The target is an FAD-binding oxidoreductase from Verrucomicrobiaceae.

Target sequence: MSPASPSSLPVLIVGGGLAGTAVAWQCWARSVPFLVVDPGEAETTSRVAAGLVTPITGQRLKVSWRLEELLPEARAFYQRMEEQVGGTFYHPSPMVRLFSNERELKFWGLRREEADIQRWADTTSPDASVDASVFHNELGGFGQPDAAWLDTVTYLAASKEFFSAKGCWHTGAFKDDELDVSQEAVKWQGNVYAAVVLCRGAEERHDSRFFPWLQWDCARGVIADVRADYREHRMVQRGGWMQPRGDDGIYRAGSTYEFDFTRSLEESTEELRGKLQVLLKVPFEILSSQTGIRPIVKRQQLIVGRHPVHERVLILNGLGSKGVLRAPFFSRMLVEHVLDGAPIEAEVDVRANG

Starting minibinder: MKELLDELKEEGDDEELEEIRKEVDKDYRKMQYMRGQLQELVKEEKDKGNSEEAEEFKKLFDKFFKKADKVFDEIYEEYFKDEYEDELEF

The predicted pose of the binder on its target:
Amino acid sequence: MSPASPSSLPVLIVGGGLAGTAVAWQCWARSVPFLVVDPGEAETTSRVAAGLVTPITGQRLKVSWRLEELLPEARAFYQRMEEQVGGTFYHPSPMVRLFSNERELKFWGLRREEADIQRWADTTSPDASVDASVFHNELGGFGQPDAAWLDTVTYLAASKEFFSAKGCWHTGAFKDDELDVSQEAVKWQGNVYAAVVLCRGAEERHDSRFFPWLQWDCARGVIADVRADYREHRMVQRGGWMQPRGDDGIYRAGSTYEFDFTRSLEESTEELRGKLQVLLKVPFEILSSQTGIRPIVKRQQLIVGRHPVHERVLILNGLGSKGVLRAPFFSRMLVEHVLDGAPIEAEVDVRANG
Amino acid sequence: MKELLDELKEEGDDEELEEIRKEVDKDYRKMQYMRGQLQELVKEEKDKGNSEEAEEFKKLFDKFFKKADKVFDEIYEEYFKDEYEDELEF
């Protein structure tokens, strides 16, 4: 079935974060009519996130899942969006990863000889060559020259402004019970749509009408603006991380990984302060902090596809901390599925069984 | 399974562990998809007026899926947790 036919019923996209904005851009590129619905809140997970793309990731120091496919597409996607809206928000930015404990160093010993690690890690430079008067570097580290970050606030604001000017953006609340789904169409607030794409991030975990069987492992994280008087143009990670945002001594820093959502902002910020104290040897000042919730579906890299019964209901979610890297590729997969009947890969298919 | 996974982990055979993880993930996803289908069937039967029968059926499959979830939780916690989480990024 092709709900977004040339006969012009639009696609309803619920959520204007990284997932929904990417779906909107894919619809735009295919000349598919759509409407994004987003409540317009200033502090959301996508806007709090630092937007990091790190080729080698995790405690076991592995190349990020499907990096070879996902990274070139993400780069091209954001570059096209910069051209489309006349902005700058995707920033290639090297990262230095410093080992924070002996377990990481042990895994590095295992990983450093692997061909995929050698492709993405800088193992021939002096151990990240950080200033040892500024950073703790007792165990060494490695460089990640292909790391990057997306200025998510700028990207999302520019995208919203562009779509608003085209009549494709509605700031407002969405409630599941307003949606009338049938074999023929989706109806919402008196208008008719070919399909609805749910891109609500972690909010989908609360009383989901369409996907109540999904198991969530959402994790809260704190990110801060930090003043510190040092000069380093690379992002530096040792447990926590410091991300330069300019040359004014202000950095983004993160993060925590919290399952107790009743913790106060102050408690989370103090945990982050502790992480930064083992990263930095120099004084720093936390100027402000915010929290976001990583939308994590248990045992899924992400989820995409059609509801198993309601064919006109689709989802892109579960991007966790990797939305910048993953949203471009999988939003394209979703839109190609909707328009062209292209398959959804089994590993990520919300219906997936093999 | 655990004995094989223990041997592969001890030997540092990440490639074979990755292949097993993919198969375990496939089984887990099939289970969750089936759960979704059964939940929709329960809803459909309640709409037909068979609420008592639908609720009894739901209790049975919920018990089954809870036990199955526990098995997967143990395997993932022991062997595969790091493959899905990146505590350093946000």

All structures and effects on binding described here are computed predictions, not measurements.

The first variant changes the binder's terminal phenylalanine 90 to isoleucine. The ring packs against the target's Thr45, Gly221, Ile223, Ser255, Gly292 and Arg294. Predicted binding is essentially unchanged, so the starting design remains the incumbent. Isoleucine keeps only Gly221, Gly292 and Arg294, suggesting that the ring's extra reach contributes little.

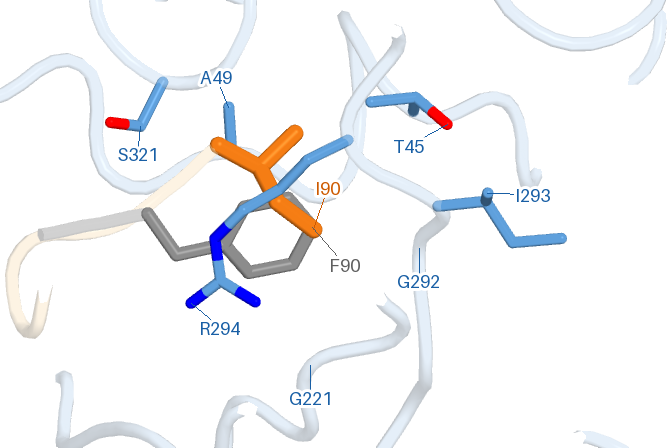
Phenylalanine 90 to isoleucine near the target's Gly221 and Arg294, with the old side chain gray, the new one orange and target residues blue. Throughout, dashed lines are the polar contacts of just the one model drawn; the text counts only contacts that most of the models share.

Next come glutamate 83 to aspartate and tyrosine 84 to isoleucine, in the binder's third helix. The glutamate forms salt bridges with the target's Arg60 and Lys62, while the tyrosine lies against Arg299, Gln300 and Gln301. The pair is predicted to diminish binding, and the binder cannot be placed reliably. Either a shorter acid or the missing ring could be responsible.

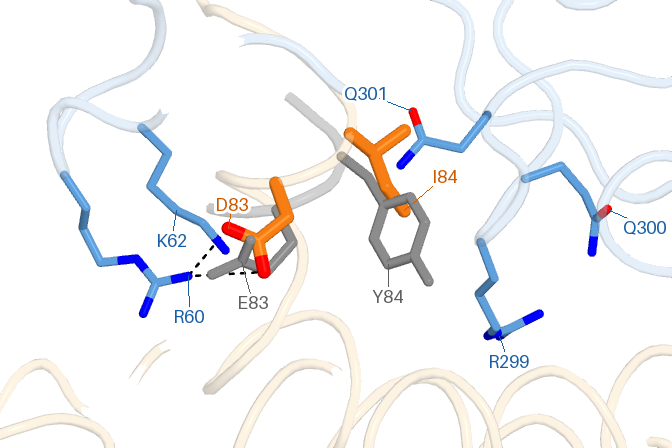
Glutamate 83 to aspartate and tyrosine 84 to isoleucine, with the target's Arg60, Lys62 and Arg299.

Another variant combines glutamine 32 to glutamate, tyrosine 33 to phenylalanine, tyrosine 84 to valine and glutamate 85 to alanine. On the target, position 32 grazes Trp213 and Gln215, position 33 meets Pro308, Arg351 and Asn353, position 84 covers Arg299 through Gln301, and position 85 touches Tyr257. These changes are predicted to diminish binding and leave the pose uncertain. The binder's Tyr84 is again lost, making it a suspect, though an unproven one.

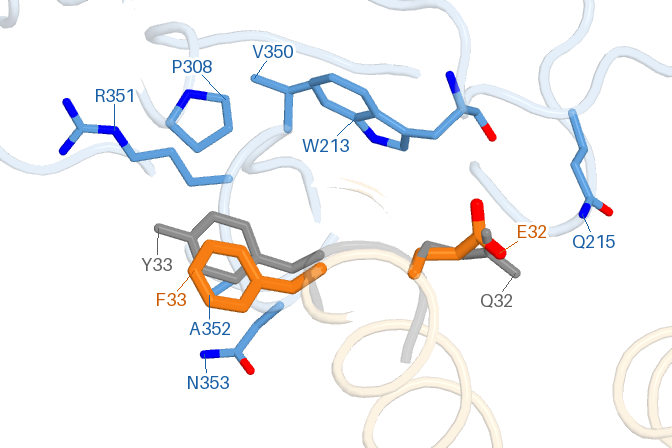
Glutamine 32 to glutamate and tyrosine 33 to phenylalanine, with the target's Trp213, Gln215 and Pro308.

Aspartate 73 to glutamine is paired with leucine 88 to glutamine. The aspartate forms salt bridges with the target's Lys298 and Arg299, and the leucine rests on Gln237 and Gly239. Predicted binding holds steady. The binder's Gln73 only brushes the target's Arg299, while Gln88 keeps Gly239 and a backbone hydrogen bond to Trp241. Those salt bridges appear dispensable here.

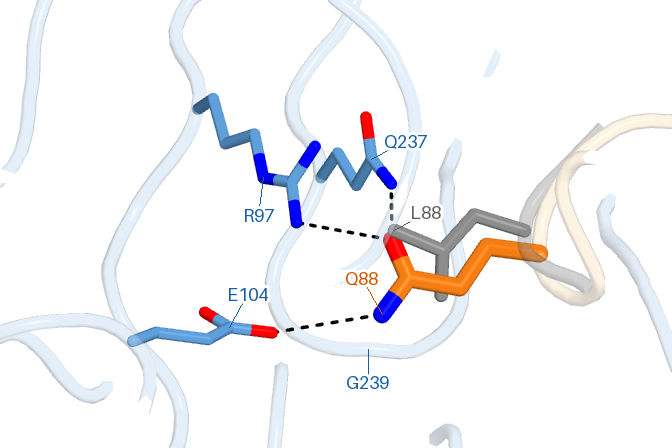
Leucine 88 to glutamine near the target's Gln237 and Gly239.

Leucine 88 to methionine alters the same contact with the target's Gln237 and Gly239. Again, predicted binding stays level. Methionine merely skims the target's Thr57 and the backbone bond disappears, so this position probably carries little of the interface.

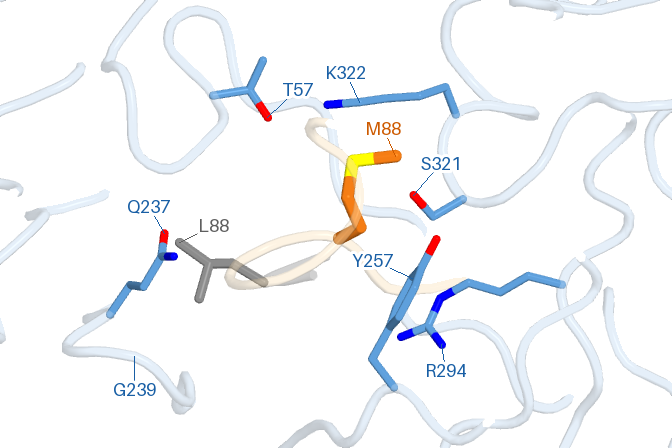
Leucine 88 to methionine among the target's Thr57, Gln237 and Gly239.

Lysine 26 to histidine comes with glutamate 85 to asparagine. The old residues contact the target's Gly354 and Tyr257, respectively. The variant is predicted to diminish binding. Both replacements give up length and charge, but without a dependable pose the cause is unclear.

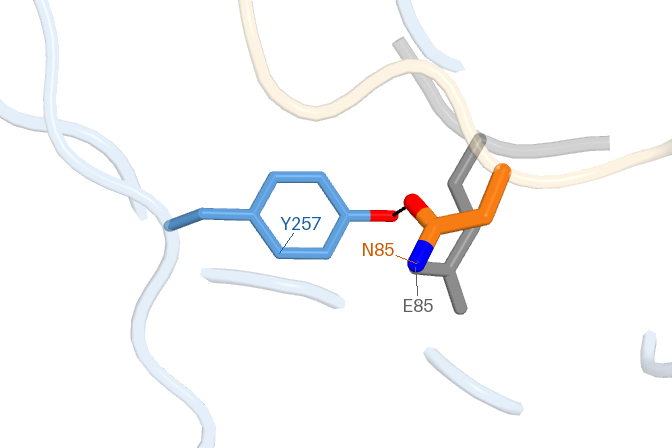
Glutamate 85 to asparagine beside the target's Tyr257.

The next changes are lysine 26 to tyrosine, tyrosine 28 to phenylalanine, arginine 35 to glutamate and glutamate 85 to leucine. On the target, position 26 touches Gly354, position 28 Lys298 and Arg299, position 35 Trp213, and position 85 Tyr257. Together they are predicted to diminish binding, and no trustworthy pose emerges. Arginine suits a tryptophan's electron-rich face better than glutamate does, although any of these changes could matter.

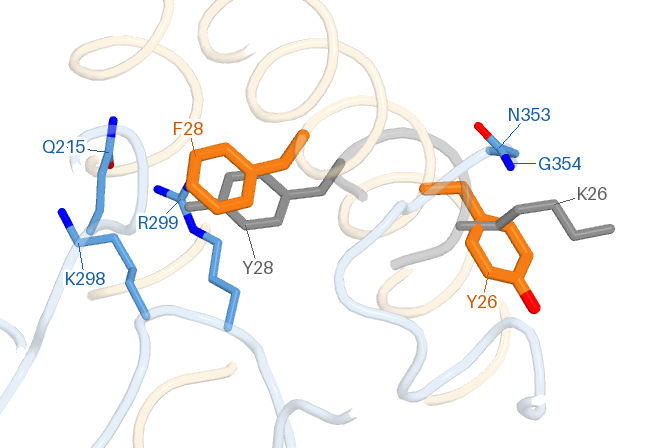
Lysine 26 to tyrosine and tyrosine 28 to phenylalanine, with the target's Lys298, Arg299 and Gly354.

Aspartate 86 to lysine replaces a residue that hydrogen-bonds to the target's Thr57 and pairs with Lys322. This charge reversal is predicted to boost binding, and the variant becomes the incumbent. The lysine packs on the target's Tyr257, while the binder's Glu85 moves to the target's Gly58 and Gln59, and its Asp82 gains a salt bridge to Arg60. The benefit may come from this local rearrangement more than from the charge itself.

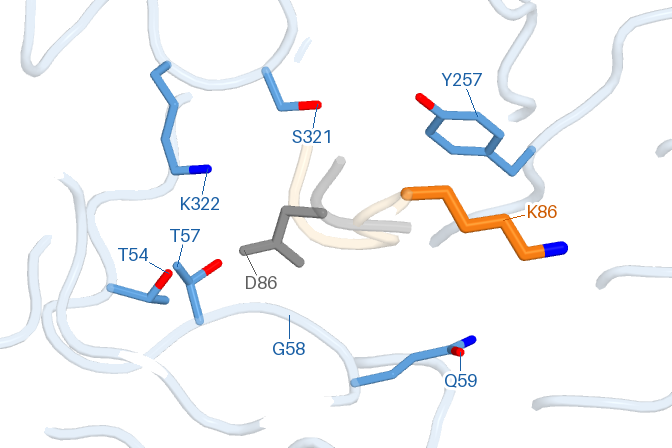
Aspartate 86 to lysine, with the target's Thr57, Tyr257 and Lys322.

Arginine 29 to glutamate is tried with lysine 86 to arginine. The old arginine packs on the target's Gln300 and Ala352 and hydrogen-bonds to the backbone of Ala346 and Glu347, while the lysine lies on Tyr257. The combination is predicted to diminish binding sharply, leaving no credible pose. Glutamate cannot donate those hydrogen bonds and may repel the target's Glu347, but its effect is not isolated.

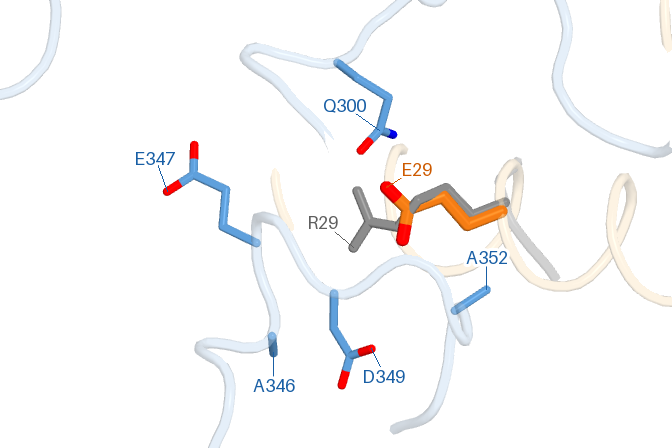
An overlay of arginine 29 to glutamate near the target's Gln300, Ala346 and Glu347.

Glutamine 39 to isoleucine accompanies lysine 86 to aspartate. The glutamine has no stable partner in the incumbent, and the lysine touches the target's Tyr257. This variant is predicted to boost binding and takes over as incumbent. Isoleucine packs on the target's Pro212 and Trp213, the binder's Tyr28 and Gln32 gain hydrogen bonds nearby, and the restored aspartate makes only glancing contacts. Because Ile39 is now the sole difference from the start, it earns the credit, probably by offering a nonpolar surface to those rings.

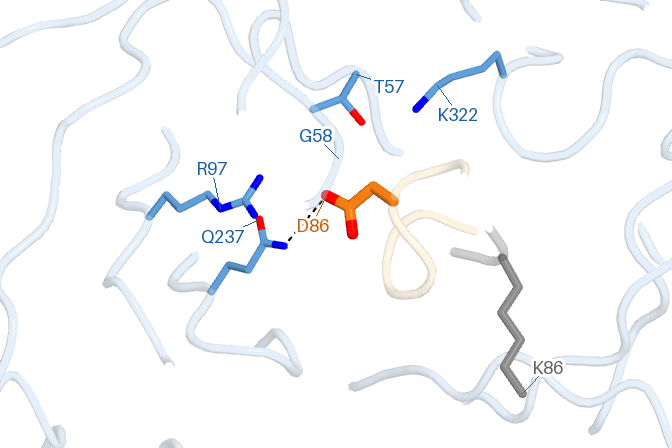
An overlay of lysine 86 to aspartate near the target's Thr57, Gly58 and Lys322.

Glutamate 40 to tryptophan replaces a residue that hydrogen-bonds to the target's His307 and His310 and packs on Val309. On its own, the change is predicted to diminish binding greatly. Tryptophan reaches the target's Phe210 and both histidines, but the His310 hydrogen bond goes, as does one from the binder's Lys43 to the target's Arg209 backbone. This site seems to prefer a slender acid to a bulky ring.

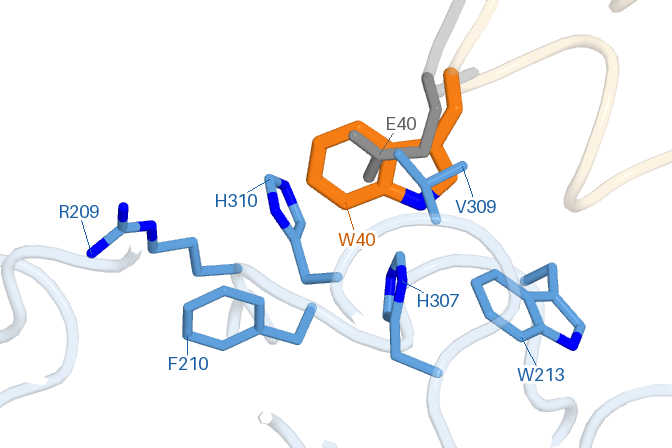
Glutamate 40 to tryptophan among the target's Phe210, His307 and His310.

Arginine 29 to tyrosine, glutamate 40 to tyrosine, glutamate 85 to glutamine and glutamate 89 to serine come together. On the target, position 29 touches Gln300, position 40 bonds to His307 and His310, position 85 grazes Tyr257, and position 89 engages Thr54 and Lys322. The set is predicted to diminish binding severely. The binder's Gln85 gains hydrogen bonds to the target's Asp217, but Tyr40 bonds to neither histidine and Ser89 loses the Lys322 salt bridge. The result fits a dislike of rings at position 40, without isolating it.

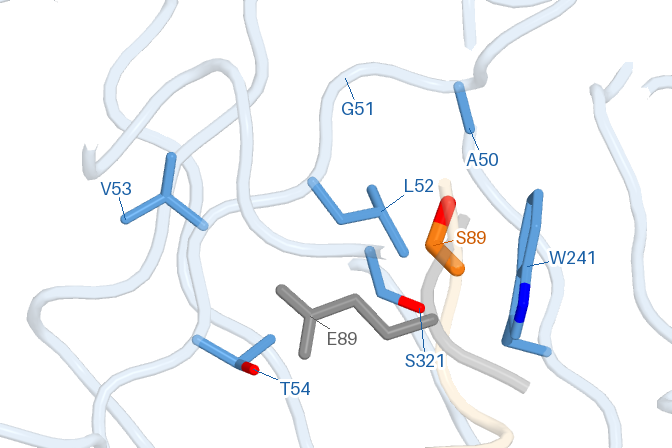
Glutamate 89 to serine near the target's Leu52, Thr54 and Ser321.

A further variant makes arginine 35 to tyrosine, aspartate 73 to glutamine, glutamate 83 to tryptophan and phenylalanine 90 to tryptophan. On the target, position 35 lies on Trp213, position 73 pairs with Lys298 and Arg299, position 83 pairs with Lys62, and position 90 sits among Gly221, Ile223 and Arg294. It is predicted to diminish binding by a wide margin. The binder's Trp90 gains contacts, but salt bridges at 73 and 83 vanish, along with hydrogen bonds to the target's Trp213 and Gln215. Since Gln73 was tolerated earlier, the new rings are likelier causes.

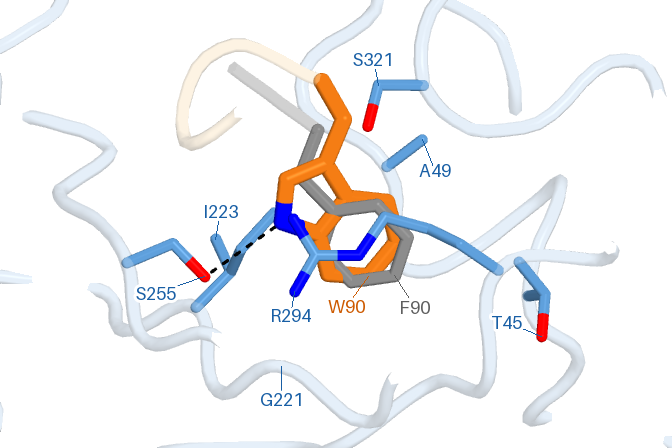
Phenylalanine 90 to tryptophan among the target's Gly221, Ile223 and Arg294.

Next are aspartate 69 to asparagine, tyrosine 76 to serine, leucine 88 to tyrosine and glutamate 89 to leucine. On the target, position 69 hydrogen-bonds to Gln215, position 76 rests on Arg299, position 88 meets Gly239, Ser255 and Lys275, and position 89 engages Thr54 and Lys322. These are predicted to diminish binding. The binder's Tyr88 finds a hydrogen bond to the target's Glu104, perhaps too little to offset the polar contacts lost at 69 and 89.

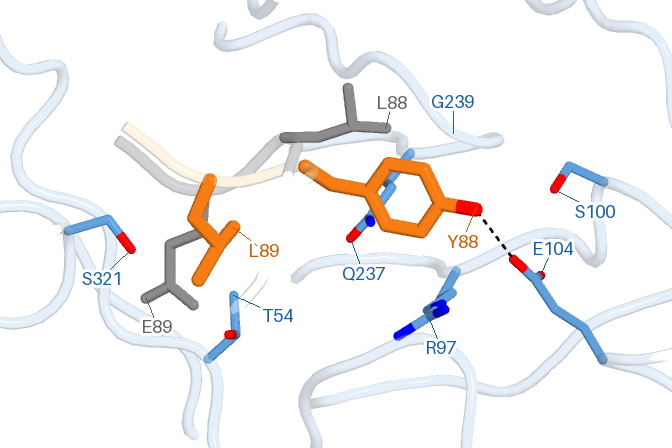
Leucine 88 to tyrosine and glutamate 89 to leucine, with the target's Thr54, Glu104 and Gly239.

Aspartate 14 to leucine joins glutamine 37 to leucine, leucine 41 to glutamate and phenylalanine 90 to asparagine. On the target, position 14 pairs with Arg60, position 37 brushes Pro308, position 41 has no lasting partner, and position 90 occupies the site around Gly221 and Arg294. The variant is predicted to boost binding and becomes the incumbent. The binder shifts, with Leu37 packing on the target's Pro308, Arg29 hydrogen-bonding to Gln300 and Glu83 pairing with Arg60. Its Leu14 and Asn90 make only faint contact, and Glu41 makes no steady contact. Nonpolar packing and a repositioned tail may both help, but no single change can be credited.

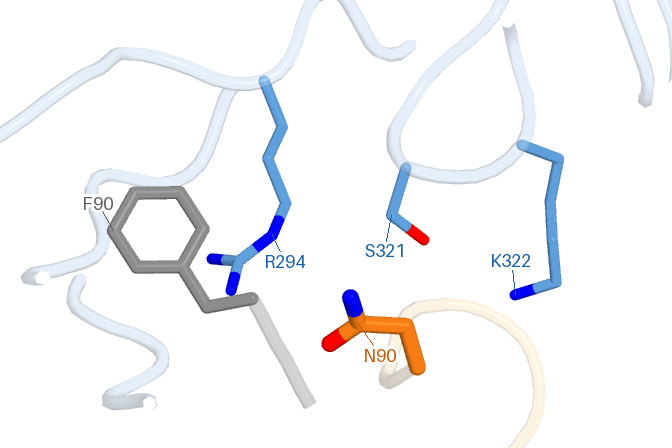
An overlay of phenylalanine 90 to asparagine near the target's Arg294, Ser321 and Lys322.

This design is the best overall, with a confidently modelled interface and far better predicted binding than the start. It carries Leu14, Leu37, Ile39, Glu41 and Asn90.

Final sequence: MKELLDELKEEGDLEELEEIRKEVDKDYRKMQYMRGLLIEEVKEEKDKGNSEEAEEFKKLFDKFFKKADKVFDEIYEEYFKDEYEDELEN

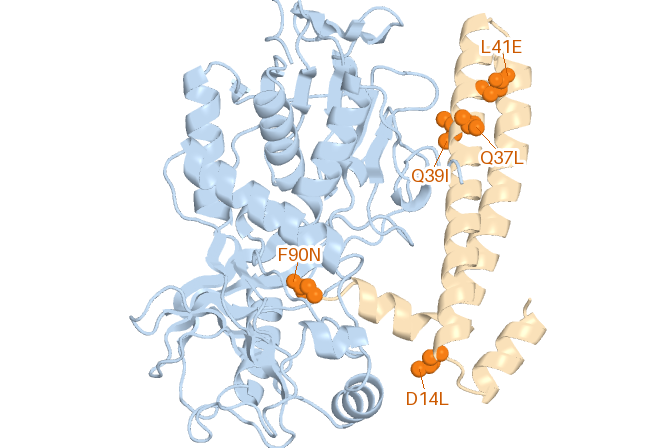
The final complex, with the target pale blue, the binder pale orange and side chains that differ from the start as orange spheres.

The predictions favor a second helix that combines nonpolar packing with well-placed polar groups. The clearest evidence supports isoleucine at binder position 39, against the target's Pro212, and glutamate at 40, beside His307. Less directly, they favor the binder's Leu37 and Tyr33 on the target's Pro308, Arg35 on Trp213, and Arg29 as a hydrogen-bond donor near Gln300. Around the target's basic Lys298 and Arg299, the best design keeps tyrosines at 28, 76 and 84, while its Glu83 pairs with the target's Arg60 and Lys62. Binder positions 73, 88 and 90 tolerate some substitution. The predictions argue against bulky rings at 40 and, more tentatively, against replacing the binder's Lys26, Arg29, Glu83, Tyr84, Glu85 or Glu89, which were only ever changed in combinations.